A binder for the bacterial ribonuclease VapC faced a mixed chemical problem at this site. The largely helical surface set greasy phenylalanine, valine and leucine side chains among arginines, lysines and aspartate, so the binder had to cover nonpolar patches while accommodating the charges beside them.

Target sequence: MNVVDSSGWIEFFRAGPNGPIFKAVIDDRHRLLVPTLSLFEVCRVLSRKVPDAVVARCLDVMRLGRVVDLTDARAVAAAHVAREHNLAMADAVMLSIAREFNATLWTQDADYAGLAGVRYFPKPSPG

Starting sequence of the 74-residue minibinder: SEEEEALRFALQASALHVEEYRRTREDTPRLKKRRRALIRLLKEHLKRTKDGEKRAKIEKYIALLEEIEAEVSQ

Folding the sequences together gives this model.
Amino acid sequence: MNVVDSSGWIEFFRAGPNGPIFKAVIDDRHRLLVPTLSLFEVCRVLSRKVPDAVVARCLDVMRLGRVVDLTDARAVAAAHVAREHNLAMADAVMLSIAREFNATLWTQDADYAGLAGVRYFPKPSPG
Amino acid sequence: SEEEEALRFALQASALHVEEYRRTREDTPRLKKRRRALIRLLKEHLKRTKDGEKRAKIEKYIALLEEIEAEVSQ
Repeated sequence: MNVVDSSGWIEFFRAGPNGPIFKAVIDDRHRLLVPTLSLFEVCRVLSRKVPDAVVARCLDVMRLGRVVDLTDARAVAAAHVAREHNLAMADAVMLSIAREFNATLWTQDADYAGLAGVRYFPKPSPG
Repeated sequence: SEEEEALRFALQASALHVEEYRRTREDTPRLKKRRRALIRLLKEHLKRTKDGEKRAKIEKYIALLEEIEAEVSQ
């Protein structure tokens, strides 16, 4: 099972340098978990950059995976993860859901670097 | 630039639409609405794009999306 955080989704949708890495994970739909908070984050970020038609298509692609709700139990579990690793709320939700399903979390976010169960791919440096 | 970044997203959304159609050969009212909106958006980008390589890529995806439109309209 796999989870891609919003940074990985945005890299994929922008066709960025690491896009092919995330594409390989995203194409394996039967193993792809999509936390509802990822839909929120991608929608918020893309809505500032592109027309609604592009946003809607991107969200439709995300929904080809298994959407995972932020239930009451998952919210509490994420709070424990946030404290354990000193993570922001969104990051802790992604990691907590990945752990619940014994999934790999795929990301470009350095806040996850070095954590168990995370595959971290830094963005290429500008310059 | 903001225009270049918006174009990258539009081209990628278009490529994903084409790829999914080739995989499934399925169309829905939702997919038709998305495809038509992407065609319009790419045509607007083409009006403002001067770079020959970017123009060729935009034209490629307009053609691919229009080909799908023609095929599903039978």

None of these binders was made or assayed, and every structure and outcome was computed. Each mutant was built on the incumbent, the best design up to that point, and its edits were carried forward only if it took the incumbent's place.

The first mutant changed glutamine 12 to alanine and arginine 34 to glutamate. Gln12, on the binder's first helix, had hydrogen-bonded to the backbone of target Phe12, while Arg34, on the second, had formed a salt bridge with target Asp60. Predicted affinity fell sharply. Both bonds disappeared, and a new bridge from Glu34 to target Arg57 apparently could not compensate.

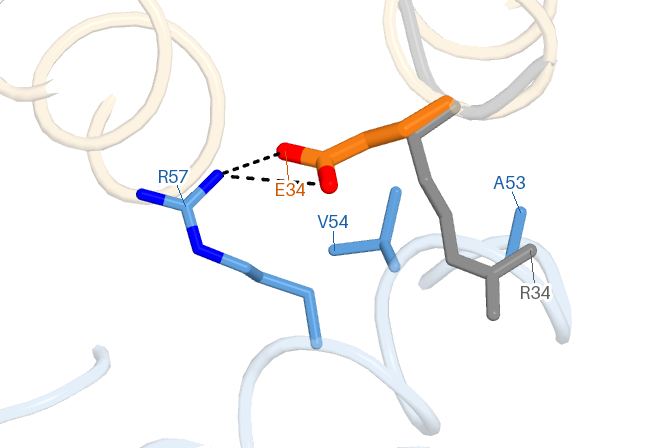
Arginine 34 to glutamate near target Ala53, Val54 and Arg57, with the old binder laid onto the new pose (old side chain gray, new orange, target blue). Each close-up shows one of several predicted models, with close polar atoms joined by dashes; a bond that most other predictions lack is treated as absent in the text.

Arginine 30 to lysine altered a second-helix residue that also bridged to target Asp60. The edit was predicted to be harmless but offered no gain. Lysine preserved both the positive charge and the bridge.

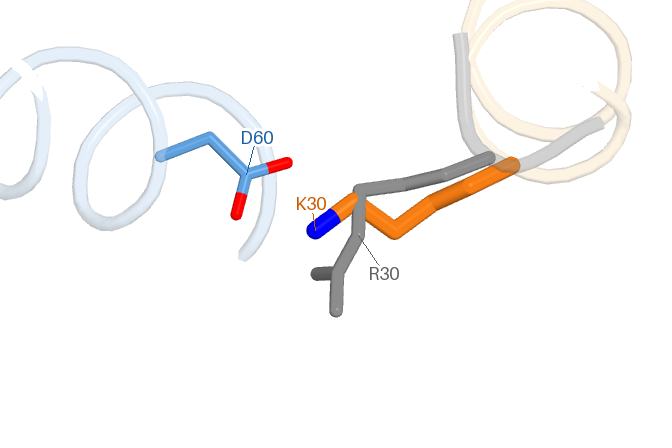
Arginine 30 to lysine beside target Asp60.

Next came glutamate 5 to arginine and leucine 16 to phenylalanine, both on the first helix. Glu5 had paired with target Lys49, and Leu16 had nestled against target Phe12, Phe13 and Val61. Predicted binding was far weaker, and the complex could not be modelled reliably. Charge repulsion and crowding were both plausible causes.

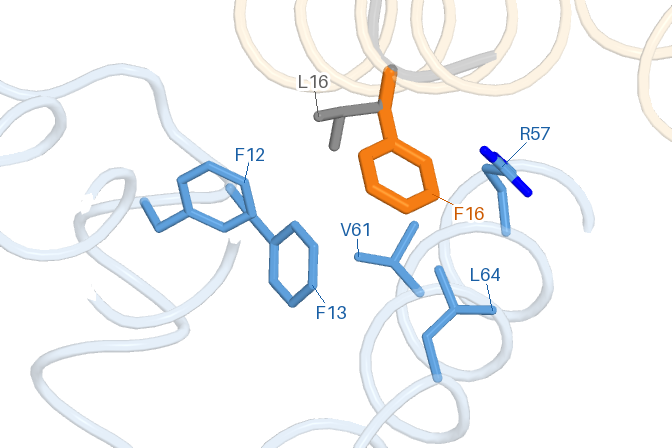
Leucine 16 to phenylalanine, laid onto the earlier pose, near target Phe12, Phe13 and Val61.

Arginine 8 to alanine was combined with leucine 38 to phenylalanine. Arg8 had hydrogen-bonded to the target backbone at Arg14 and Ala15, while Leu38, on the second helix, had only grazed target Val54. Predicted affinity rose, and this mutant became the incumbent. Ala8 made little contact, but Phe38 spread across target Ala53, Val54 and Arg57, suggesting that the ring covered surface beyond leucine's reach.

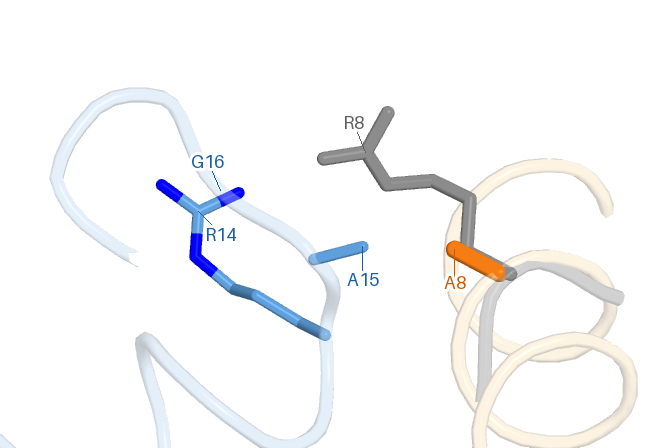
Arginine 8 to alanine beside target Arg14, Ala15 and Gly16.

Another mutant changed phenylalanine 9 to glutamine and glutamate 19 to glutamine. On the first helix, Phe9 had lain against target Phe13, Arg14, Leu46, Lys49 and Val50, and Glu19 had paired with target Lys23. The pair was expected to reduce affinity greatly, and no dependable pose emerged. A polar amide probably suited that greasy patch poorly, though the lost charge may also have mattered.

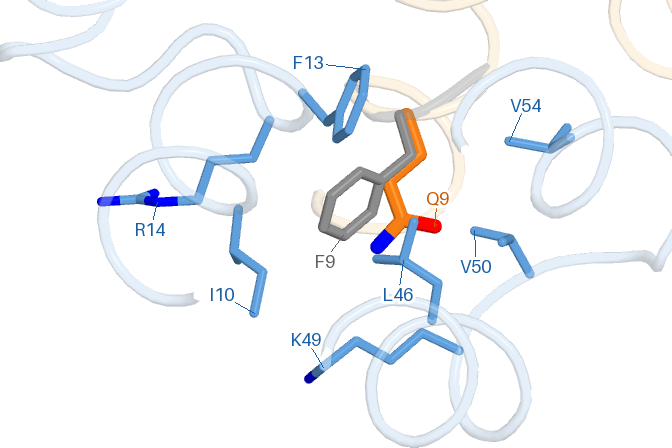
Phenylalanine 9 to glutamine, laid onto the earlier pose, near target Phe13, Leu46 and Val50.

Leucine 41 to proline replaced a second-helix residue resting on target Pro51. Predicted affinity fell steeply. That contact survived, but binder Phe38 lost its hold on target Val54. Proline lacks the backbone hydrogen that helical bonding requires, so it probably distorted the helix.

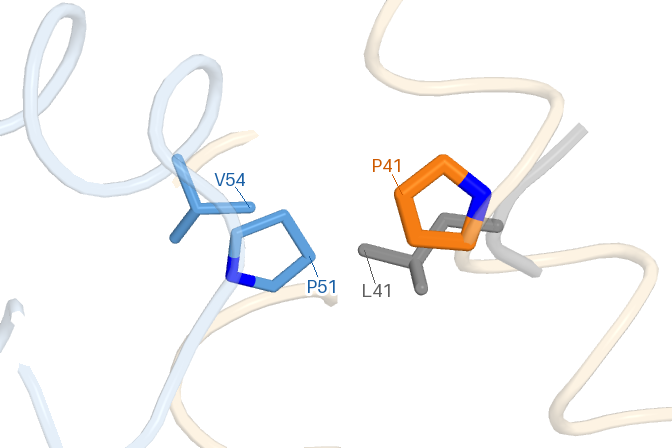
Leucine 41 to proline near target Pro51 and Val54.

Arginine 30 to leucine put a nonpolar side chain in place of a partner of target Asp60. Predicted binding was essentially unchanged, and the incumbent stayed. Leu30 made no lasting contact, so the bridge seemed dispensable, as often happens when water can satisfy both charges.

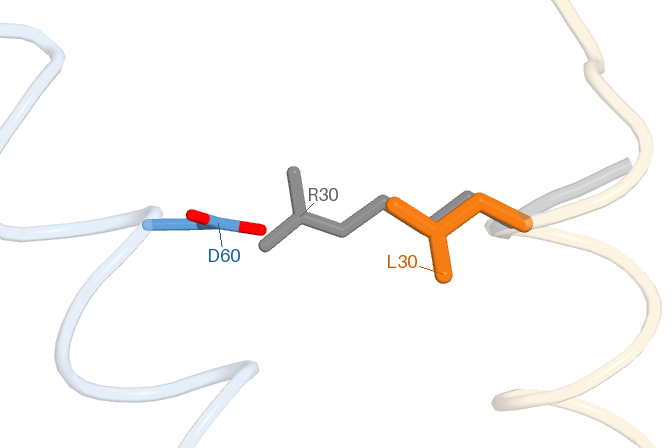
Arginine 30 to leucine beside target Asp60.

Phenylalanine 9 to isoleucine came with alanine 10 to leucine. Phe9 had occupied the patch around target Leu46 and Val50, while Ala10 had brushed target Val54. Predicted binding was stronger, and both edits entered the incumbent. Ile9 kept target Arg14, Lys49 and Val50 but gave up Phe13 and Leu46, and Leu10 still only brushed Val54. These contacts did not explain the gain.

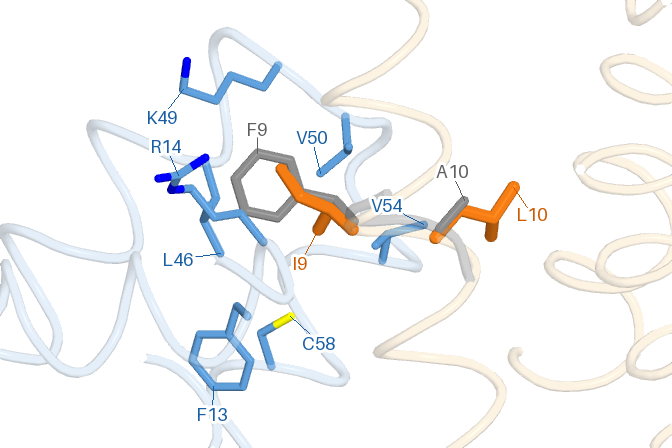
Phenylalanine 9 to isoleucine and alanine 10 to leucine near target Arg14, Lys49, Val50 and Val54.

Leucine 16 to tryptophan and glutamate 19 to leucine altered the contacts with the target's phenylalanine pair and Lys23, respectively. Together they were predicted to be harmful. Trp16 lay against target Arg57 and Val61 without the phenylalanines, the Lys23 bridge vanished, and binder Glu20 lost its bridge to target Arg29. The bulky ring may have displaced this stretch of helix.

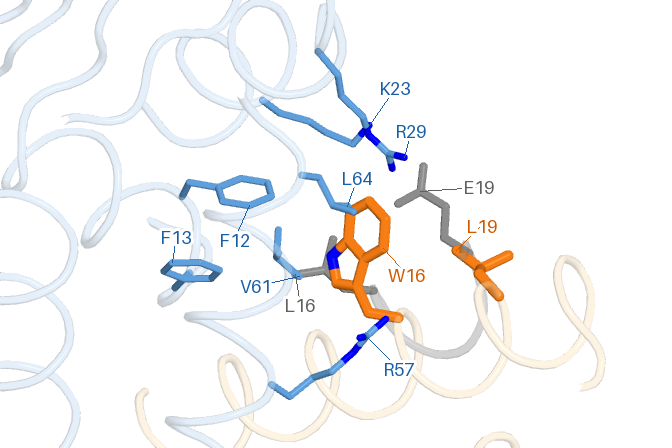
Leucine 16 to tryptophan and glutamate 19 to leucine near target Phe12, Phe13, Lys23 and Val61.

Glutamine 12 to leucine and arginine 30 to isoleucine replaced the partners of the target's Phe12 backbone and Asp60. Predicted affinity fell. Leu12 touched both target phenylalanines but could not supply the hydrogen bond, and Ile30 found no steady partner. Since position 30 had tolerated leucine, the missing hydrogen bond was the likelier cause.

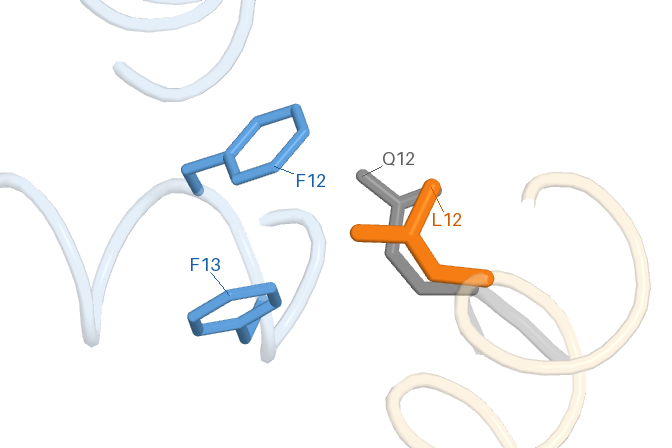
Glutamine 12 to leucine beside target Phe12 and Phe13.

Arginine 23 to tryptophan was paired with arginine 30 to histidine. Arg23, on the first helix, had sat near the like charge of target Arg29, and Arg30 had bridged to target Asp60. Predicted binding was weaker. Neither replacement engaged the target consistently, leaving the cause unclear.

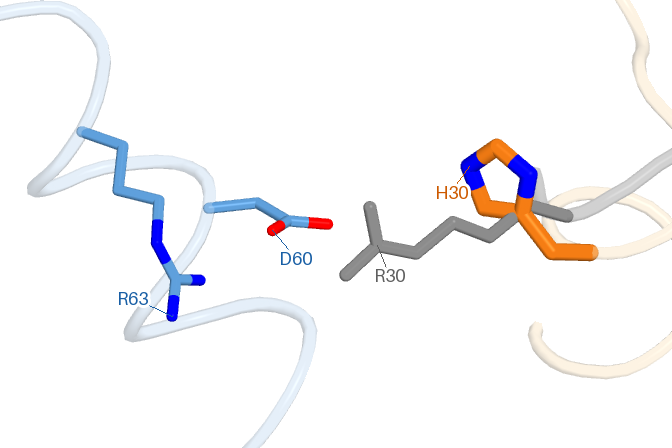
Arginine 30 to histidine near target Asp60 and Arg63.

Alanine 8 to arginine restored the original residue where alanine had skimmed target Phe13 and Arg14. Predicted affinity held level, so Ala8 stayed. Arg8 regained a hydrogen bond to the Arg14 backbone, perhaps offset by repulsion between the two arginines. This indifference pointed to Phe38 as the source of the earlier joint gain.

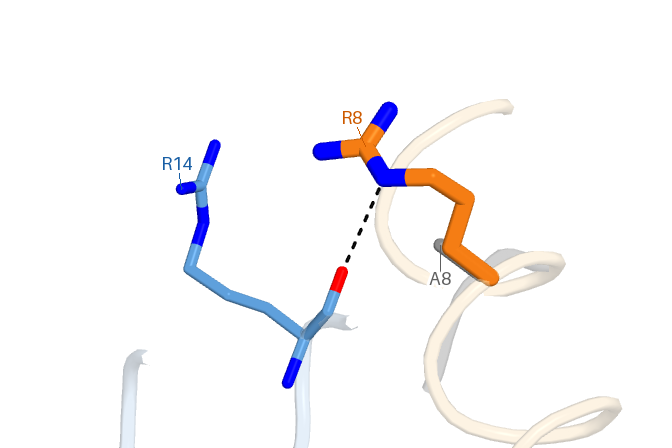
Alanine 8 to arginine beside target Arg14.

Alanine 6 to aspartate accompanied isoleucine 9 to phenylalanine. Both old residues had met target Lys49 and Val50, Ala6 only faintly. The combination was expected to reduce affinity. Phe9 recovered its broader contacts, while Asp6 formed no salt bridge. Either isoleucine suited position 9 better or aspartate was costly within the helix, and this mutant could not separate the two.

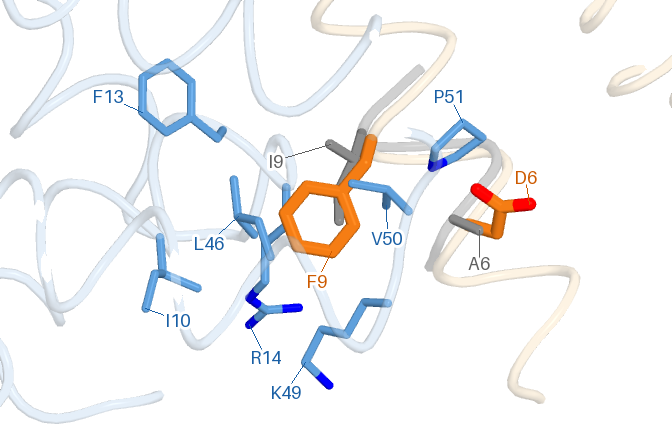
Isoleucine 9 to phenylalanine and alanine 6 to aspartate near target Phe13, Leu46, Lys49 and Val50.

Arginine 34 to glutamine changed a residue that had bridged to target Asp60 while pressing against Ala56 and the positively charged Arg57. The edit was expected to enhance affinity and joined the incumbent. Gln34 still lay against Arg57 and now hydrogen-bonded to Asp60. A neutral amide probably relieved the repulsion while suiting both charges, whereas the glutamate tried earlier had not engaged Asp60.

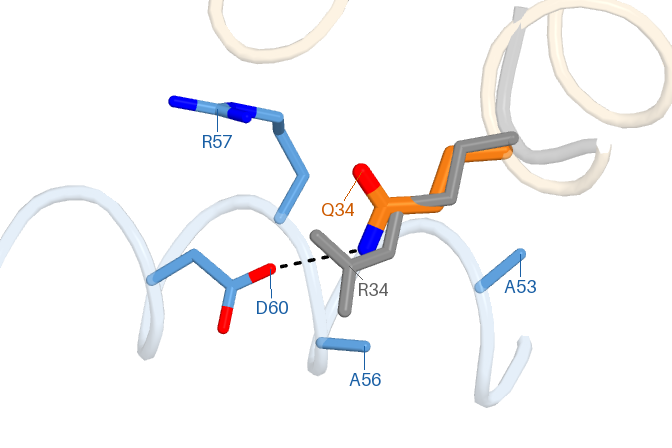
Arginine 34 to glutamine near target Ala56, Arg57 and Asp60.

Glutamine 12 to arginine and alanine 13 to glycine altered first-helix neighbours, one bonded to target Phe12 and the other resting on target Arg57. Predicted binding was weaker. Arg12 kept the backbone hydrogen bond, but Gly13 scarcely reached Arg57, and binder Phe38 lost target Ala53. Glycine may have cost both packing and helix stability, though its effect was not isolated.

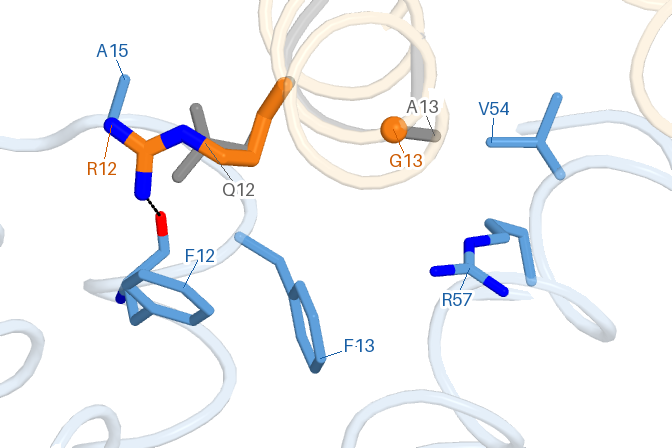
Glutamine 12 to arginine and alanine 13 to glycine near target Phe12, Phe13 and Arg57.

Leucine 16 to histidine came with alanine 37 to serine. Leu16 had covered target Phe12, Phe13 and Val61, while Ala37 had lightly touched target Ala53. Predicted affinity fell. Ser37 remained marginal, His16 lost Phe13, and binder Gln34 lost its bond to target Asp60. The more polar ring was probably a poor match for this nonpolar patch.

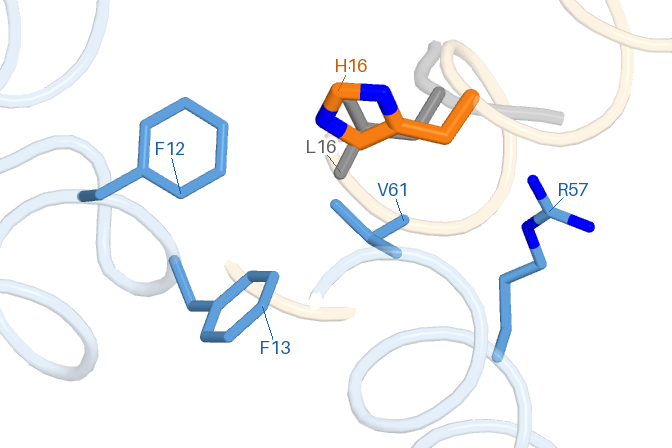
Leucine 16 to histidine near target Phe12, Phe13 and Val61.

Alanine 8 to arginine returned alongside arginine 30 to serine, at positions facing target Arg14 and Asp60, respectively. The pair was predicted to be harmless but did not displace the incumbent. Arg8 bonded to the Arg14 backbone and Ser30 hardly reached Asp60, again suggesting that both positions were permissive.

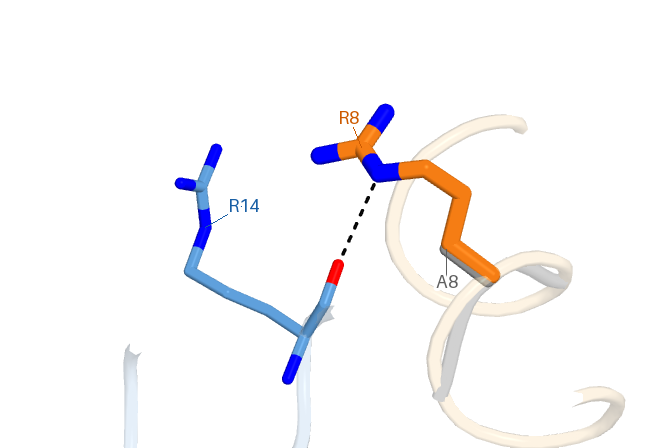
Alanine 8 to arginine next to target Arg14.

Glutamate 5 to tryptophan and leucine 16 to methionine replaced the partners of target Lys49 and the phenylalanine pair. Predicted binding was weaker. Met16 retained leucine's contacts, while Trp5 lay across target Ile10, Arg14 and Lys49 without a salt bridge. The lost charge pair was a plausible cause, as was methionine's greater flexibility.

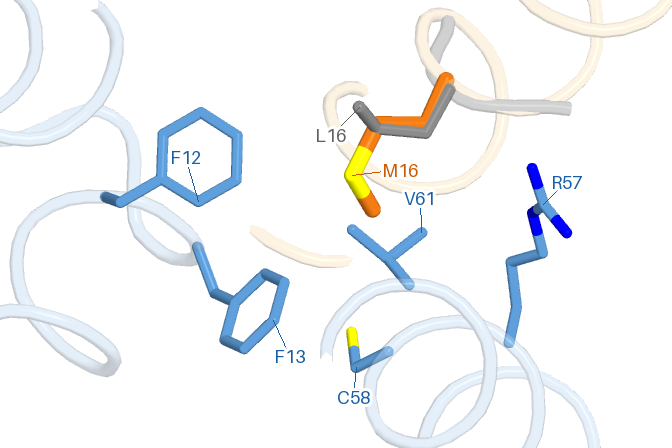
Leucine 16 to methionine near target Phe12, Phe13, Arg57 and Val61.

Alanine 13 to glutamate was combined with phenylalanine 38 to isoleucine. Both old residues had leaned on target Arg57, with Phe38 also covering Ala53 and Val54. The edits were predicted to be harmful. Glu13 met target Phe13, Arg57 and Cys58 without forming a salt bridge, Ile38 merely grazed Arg57, and binder Leu16 lost target Phe13. Crowding by glutamate and loss of the ring could each have contributed.

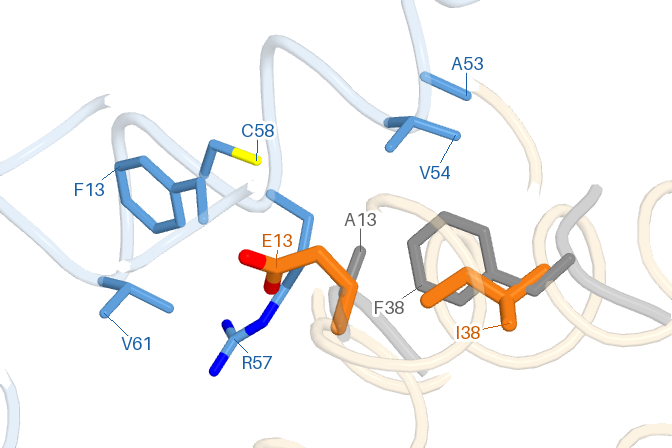
Alanine 13 to glutamate and phenylalanine 38 to isoleucine near target Phe13, Ala53, Val54 and Arg57.

The best design overall therefore carried Ala8, Ile9, Leu10, Gln34 and Phe38. Its predicted binding was far stronger than that of the start, and its interface was modelled with confidence.

Final sequence: SEEEEALAILLQASALHVEEYRRTREDTPRLKKQRRAFIRLLKEHLKRTKDGEKRAKIEKYIALLEEIEAEVSQ

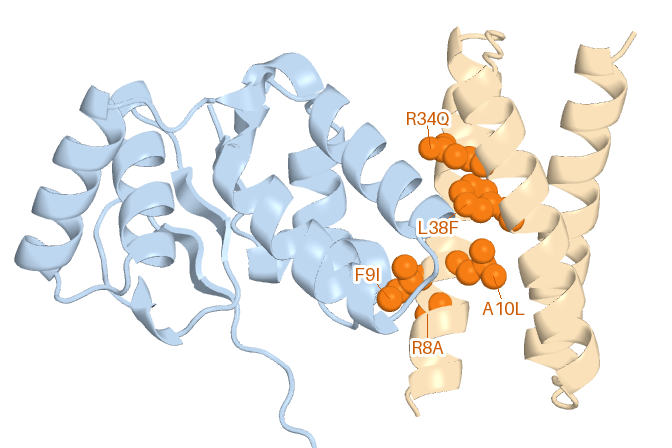
The final complex, with the target pale blue, the binder pale orange and side chains that differ from the start as orange spheres.

On the binder's first helix, the predictions favored a nonpolar residue at position 9 against target Arg14, Lys49 and Val50, with isoleucine doing best in the company of Leu10. They also favored a hydrogen-bonding glutamine at 12 for the target's Phe12 backbone, a small alanine at 13 against Arg57, and leucine at 16 for Phe12, Phe13 and Val61. Binder Glu5 and Glu20 supplied flanking bridges to target Lys49 and Arg29. These preferences rested on paired edits, and Glu20 was never varied.

On the second helix, the predictions favored a neutral glutamine at 34 for target Arg57 and Asp60, an aromatic ring at 38 over Ala53, Val54 and Arg57, and leucine at 41 against Pro51. Binder positions 8 and 30 were largely forgiving. The predictions argued against proline at 41 and, less cleanly, against polar residues at 9, rings at 16, glycine or glutamate at 13, and giving up the negative charge at 5.